The target was an endonuclease from Candidatus Roizmanbacteria, possibly a single domain of it: MHYFYILRCSGNSLYCGQTTSIGRRIKEHNEDPKKSARYTWGRRPVRLVYFEEYKTLSDVLKRELEVKSWTKKKKELLVESWKAGKK

The starting binder was a 126-residue nanobody (VHH): QVQLQESGGGLVAAGGSLRLSCAASGNFRRIAATGWYRQAPGKERELVASIFYFGTTYYADSVKGRFTISRDNAKNTVYLAMASLKPEDTAVYYCAARLLERLPGGRSVPRPDAYWGQGTQVTVSS

Predicted starting complex, target first:
């Protein structure tokens, strides 16, 4: 299983990526300077705020590229659709 | 349809402990994440802790180090262990679950709507 994911970084920015293991990847972002990304390492702590599952690597890579091209506002709308939960 | 039932609330002295339970039942496929929220009188509902189906957790700063979220998959139950309770933790606690929606092509995305329990009162006396 392949995952597209969005992290909330310190300073309120968003980071998008893909992985086969969300738990491992988030731990790497927060705890391992060699395996983290430059963007997230300087903006720790980061937390998961959105994810999607994909059967194939090809499809998750397409999704990652698509969302990375979006404005921050559009990414925030996607995150808010997950986060808010109706009261 | 999913039903969530909270239990374990009550009155407890400051410094005490409680364990809340959120049992899920009904006709559902997969829960993407379960969260505990709380709402004190006159305040907006706030996220306290959450757990994703792959085990990743989140805690609000106000409860970090004092609260622990966990899941028992055999019982379809999520727990919130609350320790070192303060009067400021007094609130109605709600659990909420988001389901994964299966889409064509082996893709799954979180549903936009959450399912909510009815709430359980936690009161911490000084």
């Amino acid at each position: 299983m392949h995952y597209f994911y969005i992290l909330r970084c310190s300073g309120n920015s968003l980071y998008c990526g893909q992985t086969t293991s969300i738990g491992r990847r988030i731990k790497e972002h927060n705890e391992d300077p060699k395996k983290s990304a430059r963007y997230t390492w300087g903006r720790r702590p980061v937390r998961l705020v959105y994810f999607e599952e994909y059967k194939t690597l090809s499809d998750v890579l397409k999704r990652e590229l698509e969302v990375k091209s979006w404005t921050k506002k559009k990414k925030e709308l996607l995150v808010e659709s997950w986060k808010a939960g109706k009261k | 349809q999913v039903q969530l039932q909270e239990s374990g609330g009550g009155l407890v002295a400051a410094g005490g402990s409680l364990r809340l339970s959120c049992a899920a039942s009904g006709n559902f496929r997969r829960i993407a994440a379960t969260g505990w929220y709380r709402q004190a009188p006159g305040k907006e509902r706030e996220l306290v802790a959450s757990i994703f189906y792959f085990g990743t957790t989140y805690y609000a700063d106000s409860v970090k180090g004092r609260f622990t979220i966990s899941r028992d998959n055999a019982k379809n139950t999520v727990y919130l262990a609350m320790a070192s309770l303060k009067p400021e933790d007094t609130a109605v606690y709600y659990c909420a679950a988001r389901l994964l929606e299966r889409l064509p092509g082996g893709r799954s995305v979180p549903r936009p709507d959450a399912y909510w329990g009815q709430g359980t009162q936690v009161t911490v006396s000084s």

Residues are numbered sequentially along each chain, not by an antibody scheme. Every structure and outcome here reflects a prediction model's view of the interface, not a laboratory measurement.

The site centered on the target's strand residues R47, L48 and Y50 to Y54, together with I22, S81 and W82 on its helices and the tail that follows W82. It offered a hydrophobic patch around L48, F51 and W82, next to the acidic pair E52 and E53. All three of the binder's CDR loops made contact, and its framework residue W116 met the tail.

## Trial 1: R107T

The binder's R107, in CDR3, lay against target Y54. Carrying R107T, the binder was predicted to interact far more weakly than the starting design. The variant could not be placed on the target with confidence, so its contacts were unknown. Threonine was probably too short to lie along the tyrosine ring as arginine had.

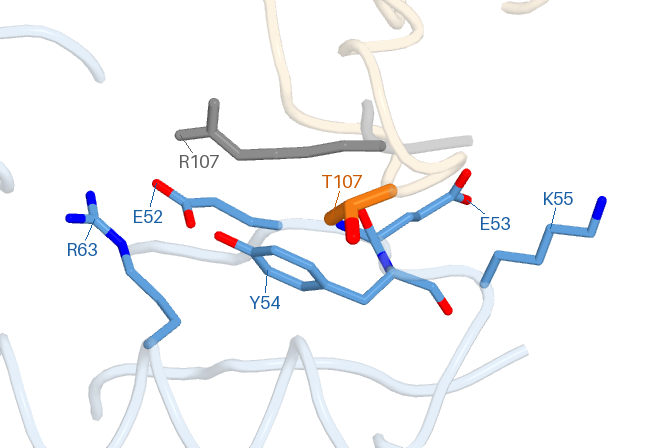
R107T laid onto the earlier design's pose, with the old side chain gray, the new one orange and target E52, Y54 and R63 blue. Dashes in these pictures mark polar contacts in a single prediction; the discussion ignores those that don't recur across predictions.

## Trial 2: R98N

In CDR3, R98 rested on target W82 and hydrogen-bonded to the backbone of S81 and W82. The R98N variant showed better predicted binding and became the best design so far. Asparagine still met W82 and now packed against target A84, bonding to its backbone, while binder W116 lost contact with target K86. A compact, neutral amide may have suited this stretch of backbone better than a long, charged side chain.

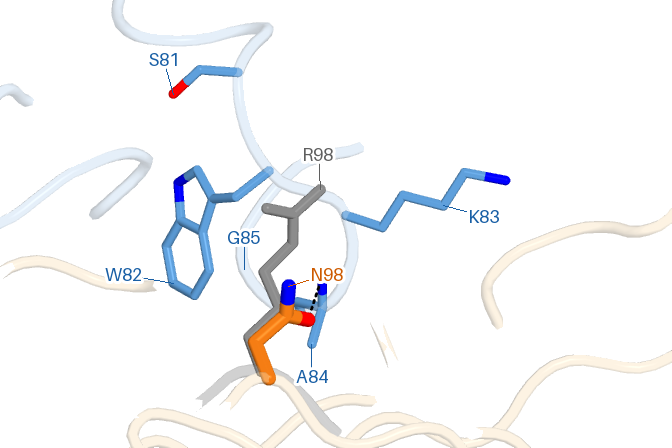
R98N beside target residues S81 to G85.

## Trial 3: F52L

The CDR2 residue F52 touched target L48, F51 and W82. In silico, F52L lowered affinity sharply relative to the best design so far. Leucine reached only L48, and binder Y53 lost its contacts with target Y3, F51 and E53. A new salt bridge from binder R29 to target E53 and contact between binder F54 and target Y3 did not compensate. The patch appeared to need a broad aromatic ring here.

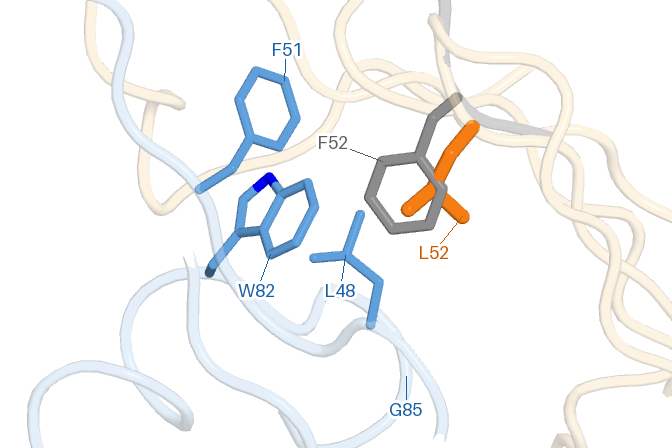
F52L with target L48, F51 and W82.

## Trial 4: P110D

P110, in CDR3, sat against the rings of target F51 and W82. As a result of P110D, predicted affinity decreased steeply, and no reliable bound arrangement emerged. A carboxylate is costly to bury against hydrophobic rings, and removing proline may also have loosened the loop.

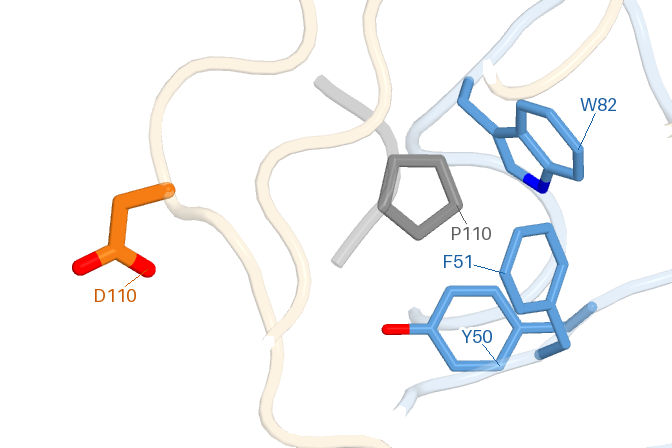
P110D laid onto the earlier design's pose, near target Y50, F51 and W82.

## Trial 5: P112V

Further along CDR3, P112 only grazed target S81, W82 and K83. For P112V, the model expected binding to fall. Valine brushed S81 and W82 just as lightly, but binder P110 came away from target F51. This suggested that P112 mattered more for shaping the loop than for touching the target.

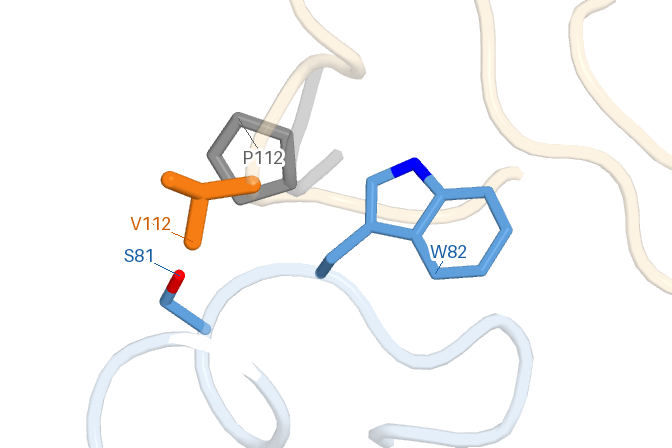
P112V next to target S81 and W82.

## Trial 6: P110F

This mutation put an aromatic ring in place of binder P110, which contacted target F51 and W82. When it came to P110F, modelled binding got much worse. Phenylalanine touched the same two residues, so the contacts did not explain the drop. Taken with P110D, the result pointed to a need for proline's small size or constrained backbone, beyond simple hydrophobicity.

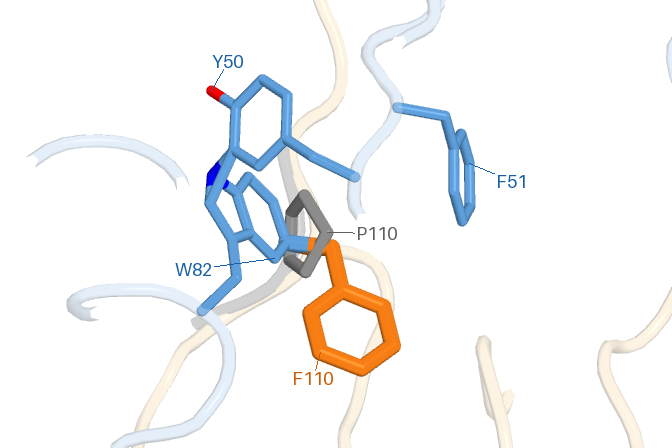
P110F with target Y50, F51 and W82.

## Trial 7: F54A

F54, in CDR2, nestled against target I22, L48 and F51. With F54A, the binder formed a far weaker predicted interaction than the best design so far. Alanine made no lasting contact, and binder S108 no longer packed against target E53. Removing the ring probably left the hydrophobic surface between the target's helix and strand uncovered.

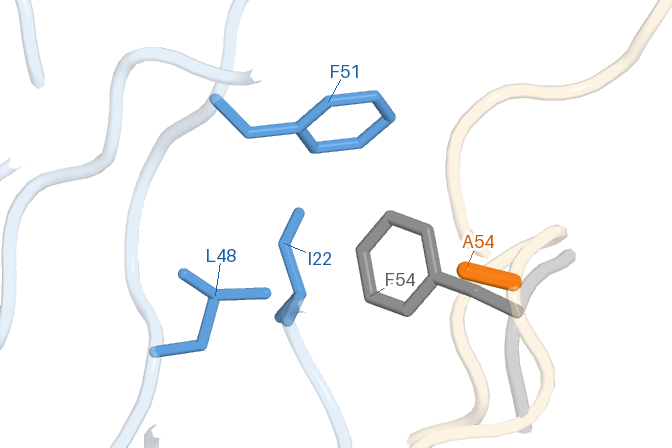
F54A with target I22, L48 and F51.

## Trial 8: G35T

G35, in CDR1, had only a glancing contact with target A84. The G35T variant showed essentially unchanged predicted binding and was not kept. Threonine found no stable partner on the target. The hydrogen bond from binder Y53 to target Y3 disappeared, apparently at little cost.

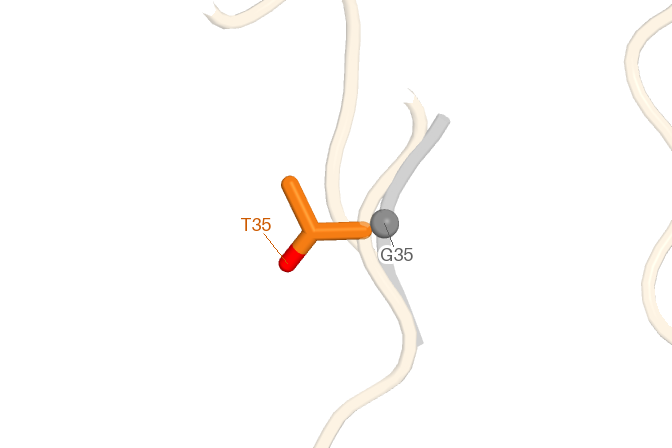
G35T, with no target residue close enough to be drawn.

## Trial 9: G35L

The same glycine, at the fringe of target A84, was next changed to leucine. In silico, G35L left affinity about where it was, and glycine stayed. The larger side chain did not engage the target either, so position 35 seemed to lie outside the working interface.

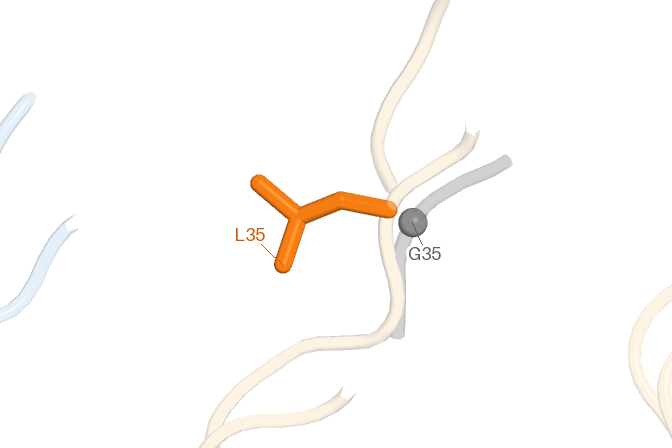
G35L, with no target residue within drawing range.

## Trial 10: V109T

V109, in CDR3, leaned on target E52. As a result of V109T, computed affinity decreased greatly. Threonine only skimmed target Y50 and E52, and the bond from binder Y53 to target Y3 was lost. That bond had also vanished with G35T, making it an unlikely sole cause. Since threonine nearly matches valine in shape, the likelier problem was a hydroxyl replacing a methyl group where nonpolar packing was needed.

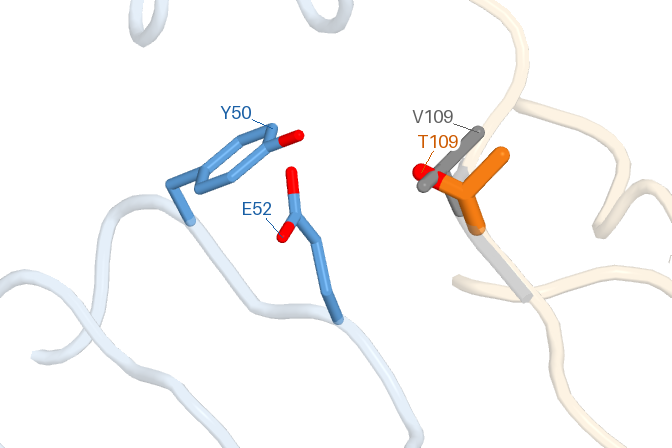
V109T beside target Y50 and E52.

## Trial 11: N98Y

Binder N98, carried from trial 2, touched target W82 and A84 and hydrogen-bonded to the A84 backbone. For N98Y, binding was expected to fall. Tyrosine preserved both packing contacts but lost the hydrogen bond. Of the three residues seen here, asparagine seemed best able to bond to the backbone without adding bulk.

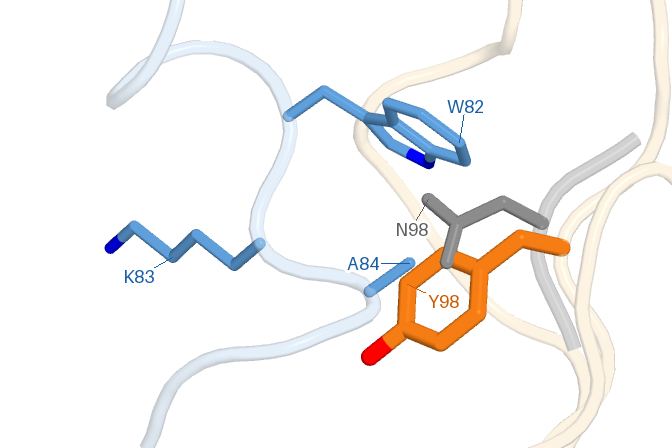
N98Y with target W82, K83 and A84.

## Trial 12: T56V

T56, in CDR2, lay at the very edge of contact with target I22, G23 and L48. With T56V, predicted binding got better, and this variant, which retained R98N, became the best design so far.

Valine settled against target I22, I26 and L48, so trading a hydroxyl for a methyl group probably gave these aliphatic residues a more compatible neighbor. Elsewhere, the binder's framework Y37 gained contact with target A84 and G85, including a hydrogen bond to the G85 backbone, while binder P110 left target F51.

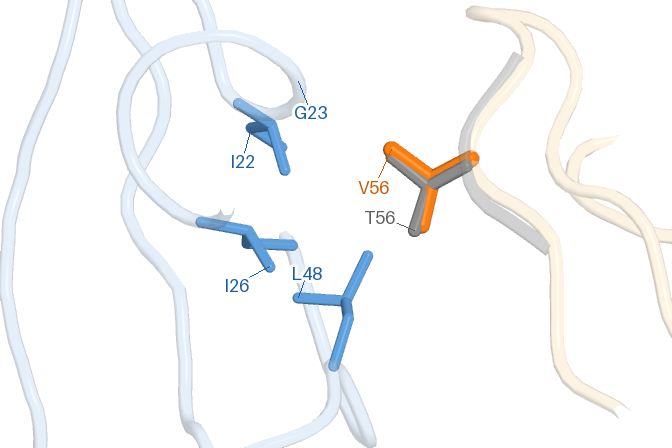
T56V among target I22, G23, I26 and L48.

## Trial 13: P112L

Binder P112 still made only faint contact with target S81, W82 and K83. Carrying P112L, the binder was predicted to interact far more weakly than the best design so far. Yet leucine packed against S81 and W82, and binder P110 regained target F51. Binder R102 also came close to target K55, pairing two positive charges. An altered loop shape and that repulsion may have outweighed the added packing.

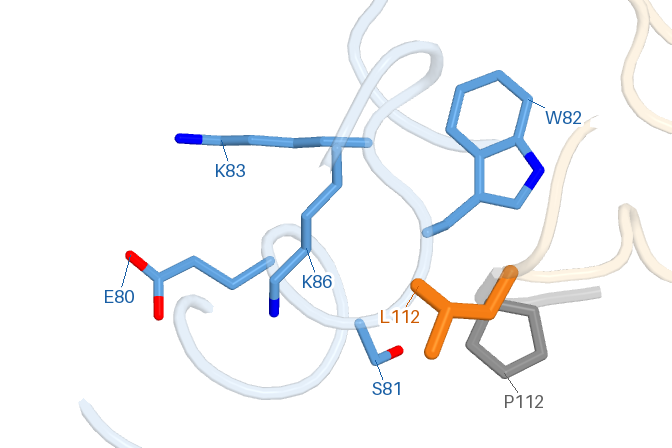
P112L near target S81, W82 and K83.

## Trial 14: F52I

Isoleucine replaced binder F52, which spanned target L48, F51 and W82. The F52I variant showed much poorer predicted binding. All three contacts survived and binder F54 gained target Y3, but binder A32, V56 and S108 lost their packing against target F51, L48 and E53, respectively. Binder R102 again approached target K55. As with leucine, an aliphatic substitute seemed unable to seat the surrounding interface as the flat ring had.

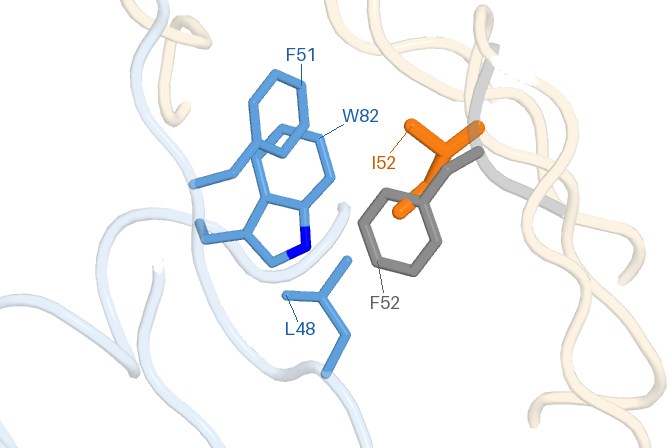
F52I with target L48, F51 and W82.

## Trial 15: P112Y

Tyrosine was next tried in place of binder P112, on the margin of target S81, W82 and K83. In silico, P112Y lowered affinity. The ring rested on S81, and binder P110 recovered target F51, so the contacts offered no clear explanation. Valine, leucine and tyrosine had all fallen short of proline, consistent with a role in holding the shape of CDR3.

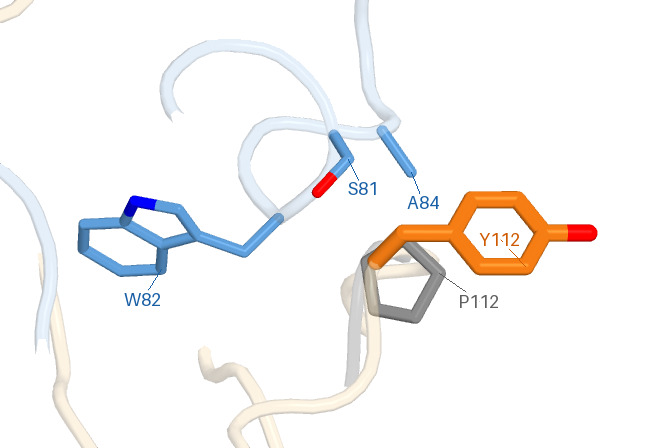
P112Y near target S81, W82 and A84.

## Trial 16: F54I

Binder F54 covered target I22, L48 and F51. As a result of F54I, predicted affinity decreased sharply. Isoleucine kept I22 and picked up target Y3, but no longer reached L48 or F51. Salt bridges from binder R30 to target E53 and from binder R107 to target E52 were lost, as was the bond from binder Y53 to target Y3. Together with F54A, this implied that the position needed the reach of the phenyl ring.

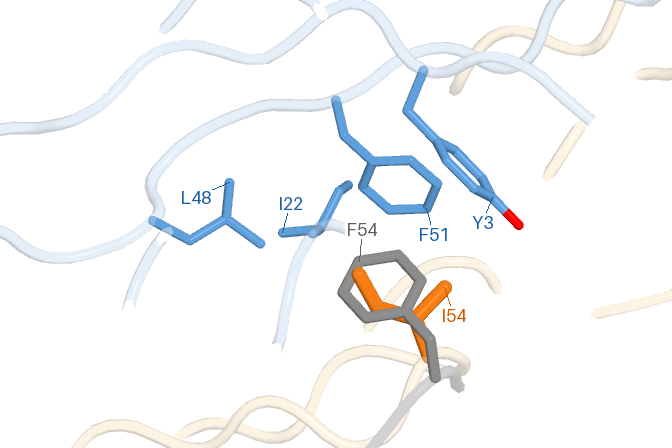
F54I with target Y3, I22, L48 and F51.

## Trial 17: Y53S

Y53, in CDR2, hydrogen-bonded to target Y3 and E53 and lay against F51 and E53. For Y53S, the model expected binding to fall. Serine scarcely reached F51, and binder Y37 lost its hold on target G85, although binder P110 regained target F51. Serine retained a hydroxyl but presumably lacked the length to deliver it to the same partners.

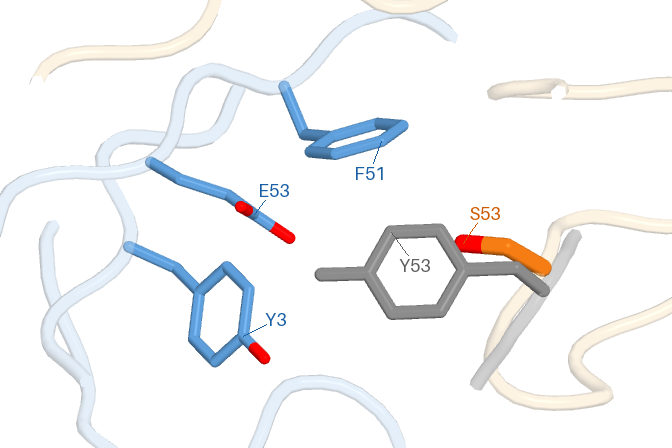
Y53S with target Y3, F51 and E53.

## The final design

The best design overall came from trial 12, carried R98N and T56V, and was predicted to bind far better than the start, with a confidently modelled interface.

Final sequence: QVQLQESGGGLVAAGGSLRLSCAASGNFRRIAATGWYRQAPGKERELVASIFYFGVTYYADSVKGRFTISRDNAKNTVYLAMASLKPEDTAVYYCAANLLERLPGGRSVPRPDAYWGQGTQVTVSS

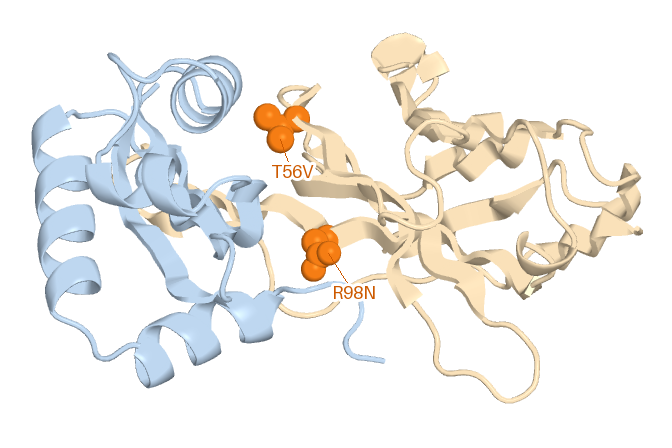
The whole final complex, with the target pale blue, the binder pale orange and the side chains that differ from the start as orange spheres.

## What the target wants

The predictions favored broad coverage of the target's hydrophobic surface at I22, I26, L48, F51 and W82. In the binder's CDR2, that meant phenylalanine at 52 and 54, a small nonpolar valine at 56, and tyrosine at 53 to combine packing with hydrogen bonds.

In CDR3, they favored a compact hydrogen-bonding residue at 98, where asparagine bonded to the backbone of target W82 in the final model. Arginine was preferred at 107, lying on target Y54 and forming a salt bridge with E52. Valine at 109 and proline at 110 followed the target strand, beside a backbone hydrogen bond from binder S108 to target E53.

The predictions disfavored replacing the CDR2 aromatics with smaller or aliphatic residues, shortening R107, making position 109 polar, and substituting P110 or P112, even when the substitute added contacts. Binder position 35 tolerated both larger residues tried but gained nothing from them.